Edits to a minibinder against the putative quinol monooxygenase YgiN

Target, YgiN from Syntrophaceae: MIHVVATLELQPGKRKEFLAVFHAFAAEVRKEKGCIEYGIAADVPSGIGAQPPVRENAVVIIEKWADLGALKVHLASPGMAAYREQTGNFVAGRDLRILQPV

Starting binder, 94 residues: SVDPEVRRRLKRELGRRIRRSLREGGLDADELRRSDDPELLFAFYGFLAAFAALYFRRRAPEASPAEREAGAAIVREIRREWERARERYERALQ

Here is the predicted structure of the unmutated complex.
């Protein structure tokens, strides 16, 4: 089991456009061999003091893959090429964490 | 006929954009190209083909005739490599 947390910093005002492309893409990703979860979240103002300030231009992609092989095939896929080409203008920065349960 | 200087220039430009896109996903193009995993290679050449087709399609309205010809030839070359990678993967499944 591989967990992925991808934090994307979006260009201001581009969240809605990015999400439209992402949701269509994610529906196809969930059909890929070894994809267990593929979704997206944003910060919520929770009132919980341990939470840092809400990030207005960030989204977090949360994924689960059966193994590293499936993840690598996904990252190198034709669908990923199209997705990155469609969304490149909306993304200002990326932080990718590839994790396993311990 | 395809102008070889135009083709070389466009391949370099495409290559830089592909490498950037892969690096943003944590992948290295040279490492992928050297892989012995047939499934990964099949996916990788599919990535290259899809990226190249989209790249040149978006630029076609402003491209010269020579650039359009070179772009089409580059896409055809990559699609042939993708077909070969598919065949290798299918044989590996047997």
């Amino acid at each position: 089991m591989i967990h992925v947390v991808a934090t994307l910093e979006l260009q201001p005002g581009k969240r809605k456009e990015f999400l439209a492309v992402f949701h269509a893409f994610a529906a196809e990703v969930r059909k890929e061999k070894g994809c267990i979860e593929y979704g997206i979240a944003a910060d919520v103002p929770s009132g919980i003091g341990a939470q840092p300030p809400v990030r207005e231009n960030a989204v977090v992609i949360i994924e689960k893959w059966a193994d590293l092989g499936a993840l690598k095939v996904h990252l190198a896929s034709p669908g990923m090429a199209a997705y990155r080409e469609q969304t490149g203008n909306f993304v200002a920065g990326r932080d990718l964490r590839i994790l396993q349960p311990v | 006929s395809v102008d070889p200087e135009v083709r070389r220039r466009l391949k370099r430009e495409l290559g830089r954009r592909i490498r950037r896109s892969l690096r943003e996903g944590g992948l290295d193009a040279d490492e992928l190209r050297r892989s012995d995993d047939p499934e990964l290679l099949f996916a990788f050449y599919g990535f290259l083909a899809a990226f190249a087709a989209l790249y040149f399609r978006r630029r076609a309205p402003e491209a010269s005739p020579a650039e359009r010809e070179a772009g089409a030839a580059i896409v055809r070359e990559i699609r042939r490599e993708w077909e070969r990678a598919r065949e290798r993967y299918e044989r590996a499944l047997q």

The site is a mostly helical stretch of the target. Its middle presents small and nonpolar side chains, including Val73, Leu75, Ala76, Pro78, Ala81 and Ala82, with charged residues such as Lys33, Glu85 and Arg94 around them. The binder lays helix 3 along this stretch, with further contacts from helix 1, helix 2 and the loop between them. Structures and outcomes here are all computed, so every statement about binding is a prediction rather than a measurement.

Each variant is made from, and compared with, the working design, meaning the best one so far. Edited residues always belong to the binder.

1. Arg58→Leu replaces a helix 3 arginine that lies against target Glu85 and forms a salt bridge with it. The variant scores far below the working design, and the binder has no reliable placement on the target. Leucine keeps some nonpolar bulk but cannot pair with a carboxylate, which suggests that the positive charge matters here.

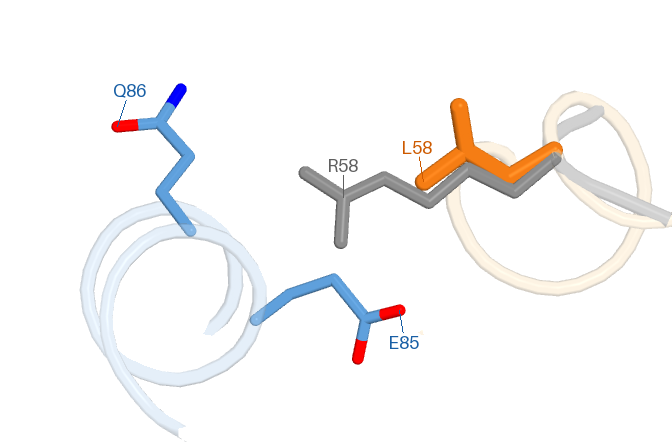
Arg58→Leu overlaid on the earlier pose near target Glu85 and Gln86, with the old side chain gray, the new one orange and target residues blue. Each close-up shows one of several predicted models, with close polar atoms joined by dashes; only those that persist from model to model count as bonds in the text.

2. Glu24→Asp/Gly25→Ala/Ala43→Gly alters helices 1 and 3. Glu24 forms a salt bridge with target Arg94, Gly25 grazes target Leu75, Arg84 and Leu96, and Ala43 rests on target Val73. The result is a large predicted loss, with no dependable complex. The shorter acid may not reach its partner, and glycine may loosen helix 3, but the effects cannot be separated.

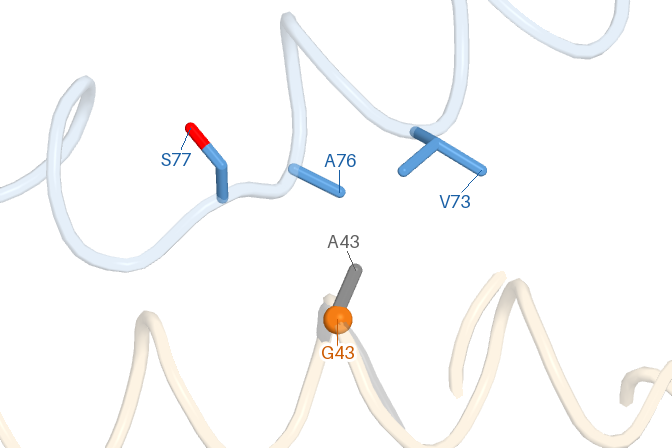
Ala43→Gly overlaid on the earlier pose, with target Val73, Ala76 and Ser77.

3. Gly46→Met adds a long side chain where helix 3 just brushes target Pro78. Predicted affinity falls sharply, and the binding mode becomes uncertain. A likely reading is that glycine lets the helix pass close to the proline ring, leaving too little room for methionine.

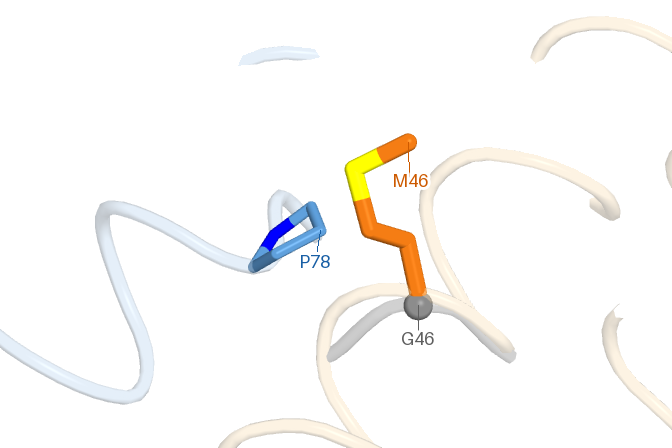
Gly46→Met superimposed on the earlier pose beside target Pro78.

4. Leu40→Phe puts an aromatic ring in place of the helix 3 leucine that sits against target Lys72 and Val73. This variant is expected to be a much weaker binder, and it finds no convincing position on the target. Both side chains are hydrophobic, so the difficulty is probably the size and flat shape of the ring.

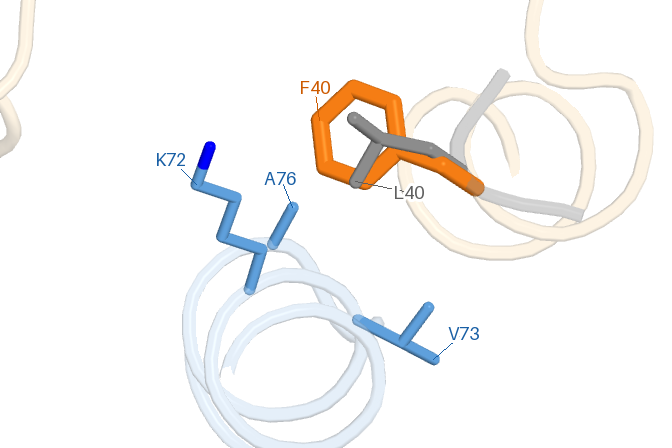
Leu40→Phe overlaid on the earlier pose, with target Lys72, Val73 and Ala76.

5. Glu24→Arg/Ala43→Met/Ala63→Asp reverses the charge facing target Arg94, enlarges the alanine on target Val73, and changes a loop residue with no lasting target contact. It underperforms badly in silico, leaving the interface unresolved. Repulsion between the arginines and crowding at binder position 43 are both plausible, though neither is tested alone.

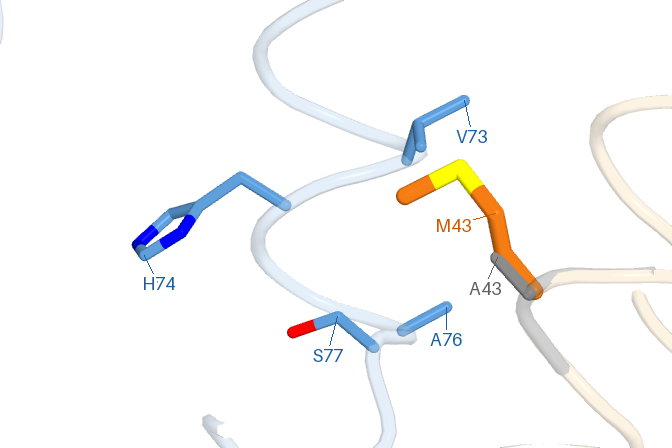
Ala43→Met placed on the earlier pose among target Val73, His74, Ala76 and Ser77.

6. Leu32→Asn changes the helix 2 residue that covers target Ala76. A large predicted loss follows, with no trustworthy arrangement of the two chains. A polar amide is a poor partner for an alanine methyl group, and the leucine may also help hold the binder's own helices together.

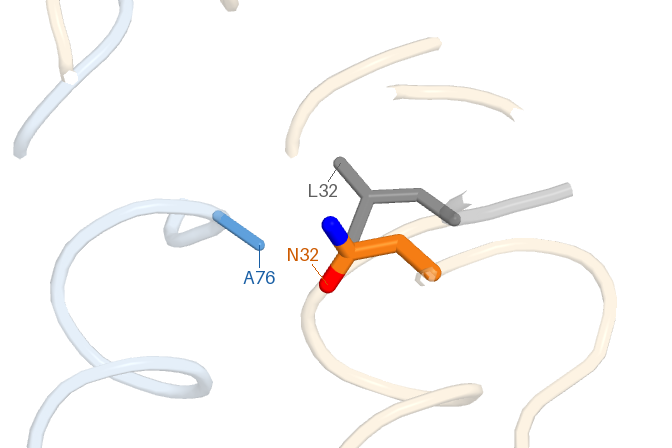
Leu32→Asn beside target Ala76.

7. Glu39→Gln neutralizes a helix 3 residue that forms a salt bridge with target Lys33 and leans on target Val73. The variant scores below the working design. Gln39 still meets Val73, but the salt bridge is gone, and binder Arg58 no longer lies closely against target Glu85. Because glutamine is nearly the same shape as glutamate, the missing charge is the likeliest cause.

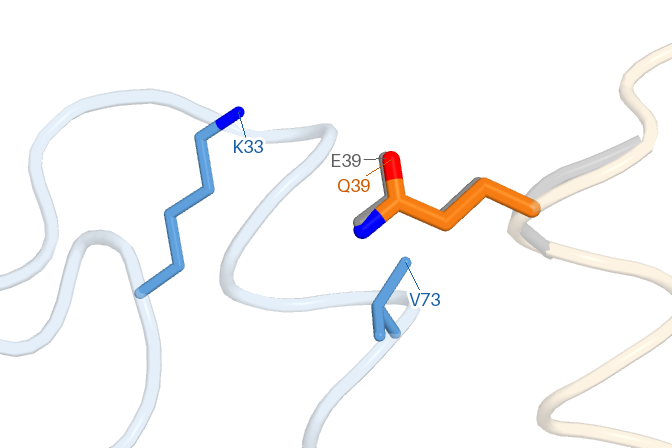
Glu39→Gln with target Lys33 and Val73.

8. Leu27→Tyr changes the loop residue that nestles against target Leu75 and Ala76. Predicted affinity falls steeply, and the binder cannot be placed with confidence. Tyrosine is longer and ends in a hydroxyl, so it may fit poorly where leucine makes a close nonpolar contact.

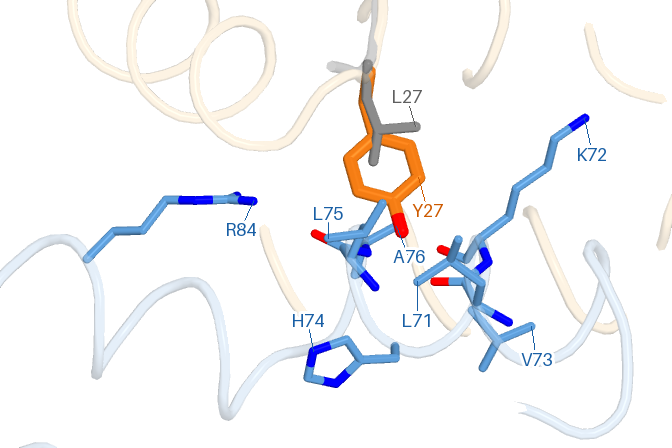
Leu27→Tyr overlaid on the earlier pose, with target Leu71 through Ala76 and Arg84.

9. Gly25→Ser adds a small polar side chain in helix 1, where glycine only skims target Leu75, Arg84 and Leu96. The variant outperforms the working design in silico and takes its place. Ser25 rests against Leu75 and hydrogen-bonds to Arg84, while binder Glu24 gains a salt bridge to that same arginine. Serine seems to fill a small gap and help position the arginine for its neighbour.

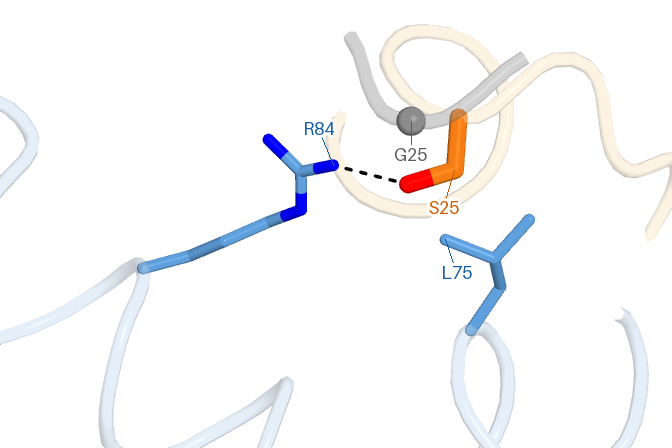
Gly25→Ser with target Leu75 and Arg84.

10. Ala50→Val enlarges a helix 3 residue in contact with target Pro78. The predicted gain is large, and Val50 is carried forward with Ser25. Valine keeps the proline contact and also reaches target Ala81 and Ala82, although binder Ala43 eases away from target Val73. Its branched side chain probably buries nonpolar surface that alanine is too short to cover.

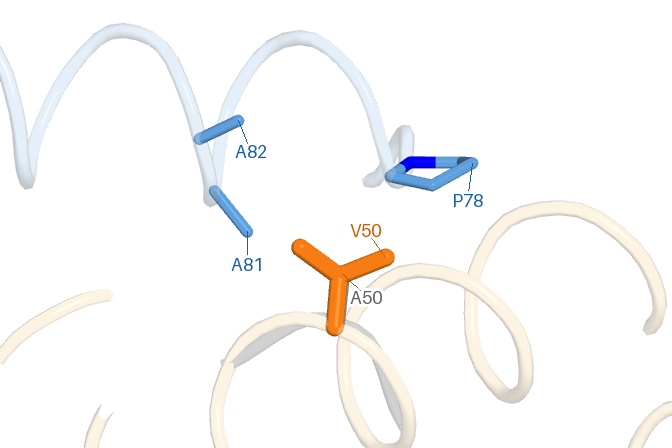
Ala50→Val with target Pro78, Ala81 and Ala82.

11. Gly46→Ala/Phe47→Tyr/Arg58→Glu lies wholly in helix 3. Gly46 lightly meets target Pro78, Phe47 spreads over target Ala76, Ser77 and Ala81, and Arg58 pairs with target Glu85. The variant scores far below the working design and gives no credible complex. Setting an acid opposite Glu85 is a likely cause, in line with variant 1, but the other edits may contribute.

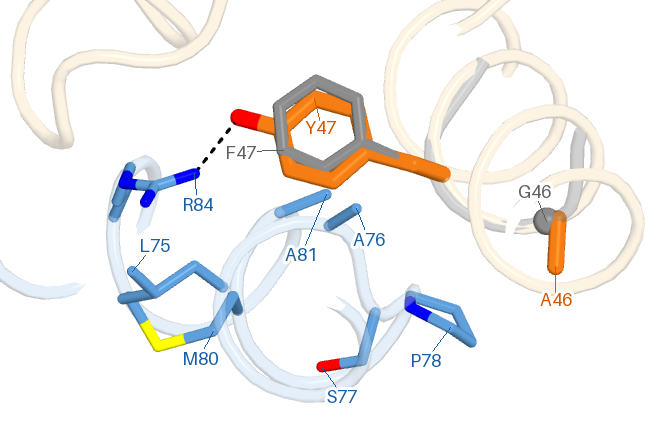
Phe47→Tyr and Gly46→Ala with target Leu75 through Pro78, Met80, Ala81 and Arg84.

12. Glu24→Asn/Leu32→Tyr/Leu40→Phe replaces the acid paired with target Arg84, a leucine now only grazing target Ala76, and the leucine on target Lys72 and Val73. A much weaker binder is expected, and its position on the target is unclear. Leu40→Phe brings a large predicted loss alone in variant 4, so this result says little about the other edits.

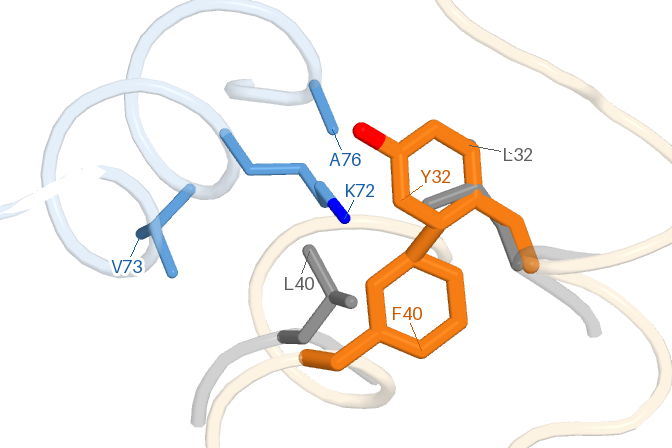
Leu40→Phe and Leu32→Tyr overlaid on the earlier pose, with target Lys72, Val73 and Ala76.

13. Leu27→Phe/Phe47→Tyr/Leu54→Phe changes the loop contact with target Leu75 and Ala76, the ring over target Ala76, Ser77 and Ala81, and the helix 3 leucine on target Ala82 and Glu85. Predicted affinity falls a long way, with no settled binding mode. An aromatic ring at binder position 27 is a reasonable suspect given variant 8, though it is not isolated here.

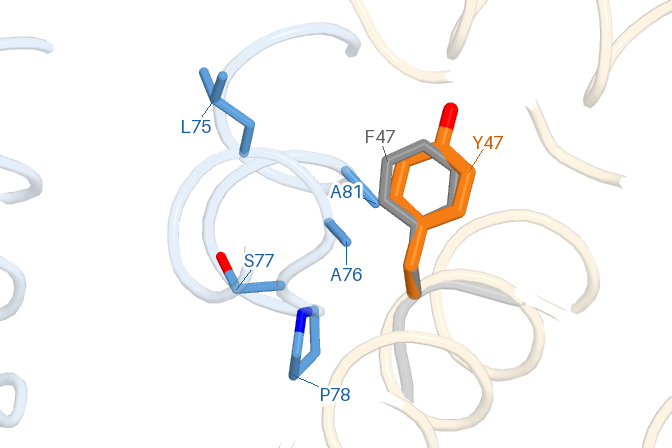
Phe47→Tyr superimposed on the earlier pose, with target Leu75 through Pro78 and Ala81.

14. Ser21→Val/Glu39→Asp/Ala43→Val alters a helix 1 serine that brushes target Arg84, the glutamate on target Lys33 and Val73, and an alanine loosely touching target Val73 and Ala76 through Pro78. The variant underperforms by a wide margin in silico. Val21 lies against Arg84 and makes a backbone hydrogen bond with it, and Val43 meets Val73 and Ser77. However, Asp39 holds no steady contact, and binder Leu40 loses target Lys72. These losses may outweigh the new contacts, which also include binder Phe51 on target Ala81. Aspartate appears too short to do glutamate's job.

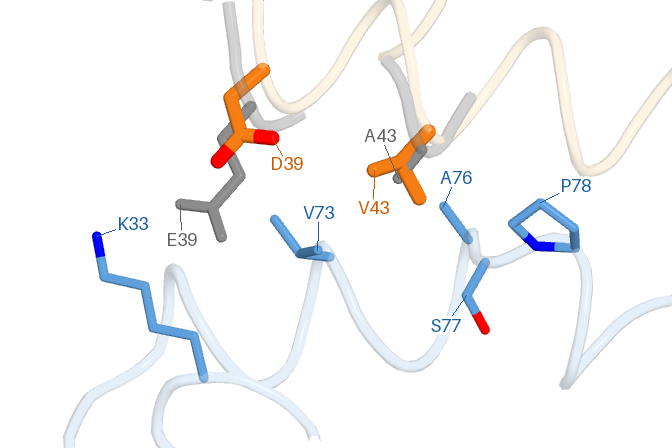
Ala43→Val and Glu39→Asp with target Lys33, Val73, Ala76, Ser77 and Pro78.

15. Leu32→His/Leu40→Trp/Phe47→Ile changes the light contact with target Ala76, the leucine against target Lys72 and Val73, and the ring covering target Ala76, Ser77 and Ala81. The outcome is a large predicted loss, without an interface firm enough to interpret. Tryptophan may crowd binder position 40 as phenylalanine seems to, and isoleucine lacks the broad face of the ring it replaces.

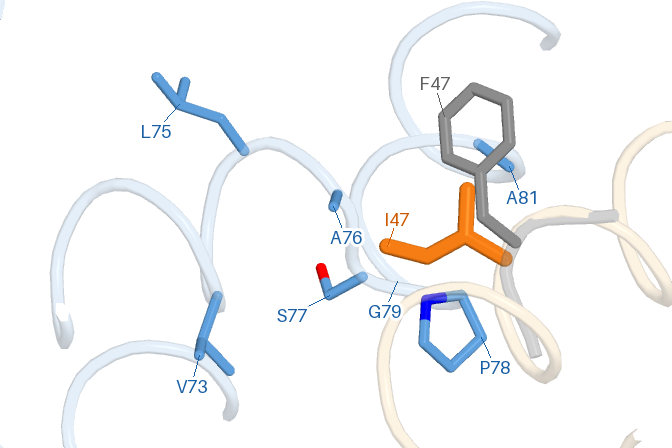
Phe47→Ile placed on the earlier pose, with target Val73, Leu75 through Gly79 and Ala81.

16. Glu24→Val/Phe47→Tyr/Leu54→Tyr replaces the salt-bridge partner of target Arg84, the ring on target Ala76, Ser77 and Ala81, and the leucine on target Ala82 and Glu85. Predicted affinity rises, and all three edits enter the working design. Val24 lies against target Arg84 and Arg94, Tyr47 adds target Met80 to the old contacts, and Tyr54 keeps the leucine's partners while hydrogen-bonding to target Gln86. Broader packing and the new hydrogen bond may more than offset the lost salt bridge, but no single edit can take the credit. Tyr47 is tolerated here, which points toward its companion edits in variants 11 and 13.

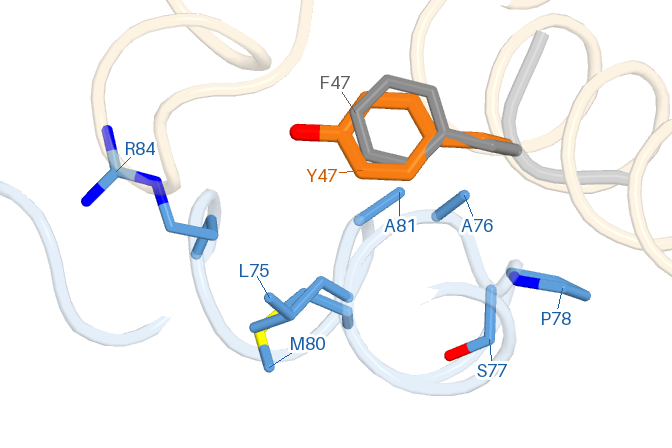
Phe47→Tyr with target Leu75 through Pro78, Met80, Ala81 and Arg84.

17. Gly46→Tyr puts a ring at the helix 3 position that skims target Pro78. It scores far below the working design, and no reliable complex emerges. As with methionine in variant 3, a bulky side chain probably stops the helix from approaching the proline.

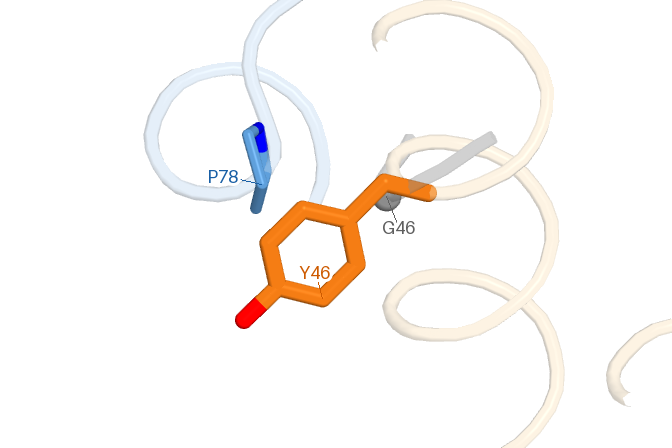
Gly46→Tyr beside target Pro78.

18. Glu39→Tyr/Ala43→Phe/Gly46→Leu enlarges successive turns of helix 3. Glu39 engages target Lys33 and Val73, Ala43 sits lightly by target Val73 and Ala76 through Pro78, and Gly46 grazes that proline. The variant is expected to be a far weaker binder, with its placement undetermined. Removing the charge and filling a close approach would both fit the earlier results at binder positions 39 and 46.

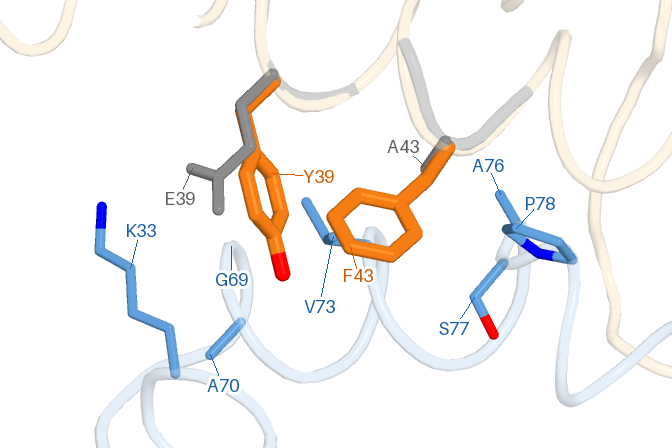
Ala43→Phe and Glu39→Tyr overlaid on the earlier pose, with target residues including Lys33, Val73, Ala76 and Pro78.

19. Ser25→Ala/Tyr47→Trp/Tyr89→Glu changes the serine against target Leu75, the tyrosine over target Ala76, Ser77, Met80 and Ala81, and a helix 4 residue in faint contact with target Lys33. It underperforms heavily in silico, and its contacts cannot be read with confidence. Tryptophan may be too large, the serine hydroxyl may be missed, or losing Tyr89 may disturb the binder's fold.

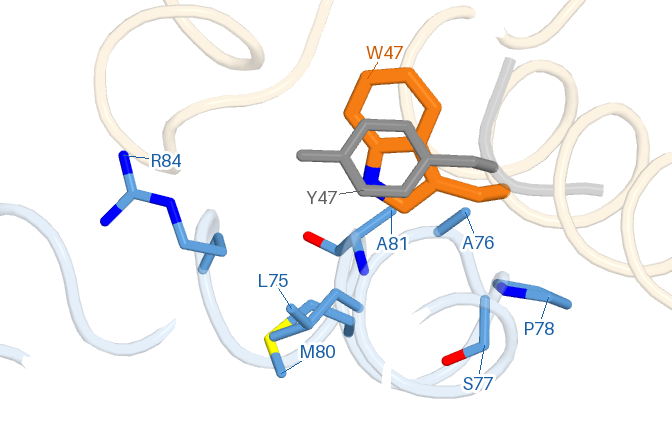
Tyr47→Trp superimposed on the earlier pose, with target Leu75 through Pro78, Met80, Ala81 and Arg84.

The best design overall is variant 16, which differs from the start by Glu24→Val/Gly25→Ser/Phe47→Tyr/Ala50→Val/Leu54→Tyr. It scores far above the starting binder, and its interface is predicted with confidence.

Final binder: SVDPEVRRRLKRELGRRIRRSLRVSGLDADELRRSDDPELLFAFYGYLAVFAAYYFRRRAPEASPAEREAGAAIVREIRREWERARERYERALQ

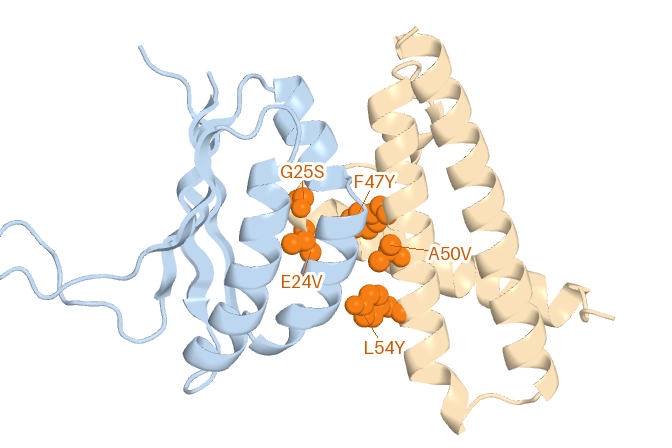
The whole final complex, with the target pale blue, the binder pale orange and side chains that differ from the start as orange spheres.

The predictions favor a binder helix that fits closely over the target's nonpolar middle, with a complementary charge at each end. Binder Glu39 pairs with target Lys33 and appears to need both its charge and its length, while binder Arg58 pairs with target Glu85. Between them, a small branched side chain at position 50 covers target Pro78, Ala81 and Ala82, and valine there gives the largest predicted gain of any single edit. Phenylalanine or tyrosine at position 47 spans target Ala76, Ser77 and Ala81. Binder Phe51 and Trp82, neither of them varied, add contacts with target Glu85 and Pro78 respectively.

Around this core, the predictions favor leucine at binder positions 27 and 40 and serine at 25, against target Leu75, although the serine's hydrogen bond to target Arg84 does not persist in the final model. Binder Val24, against the target's arginines, and Tyr54, reaching target Gln86, are supported only as a set with Tyr47.

The predictions argue against removing either end charge, placing aromatic rings at binder positions 27 or 40, swapping Leu32 for a small polar residue, or adding bulk at Gly46. Binder Ala43 is also best left in place, though every change to it comes alongside other edits. A light contact on this target does not always mean spare room: the small additions at positions 25 and 50 raise predicted affinity, while large ones at position 46 lower it sharply.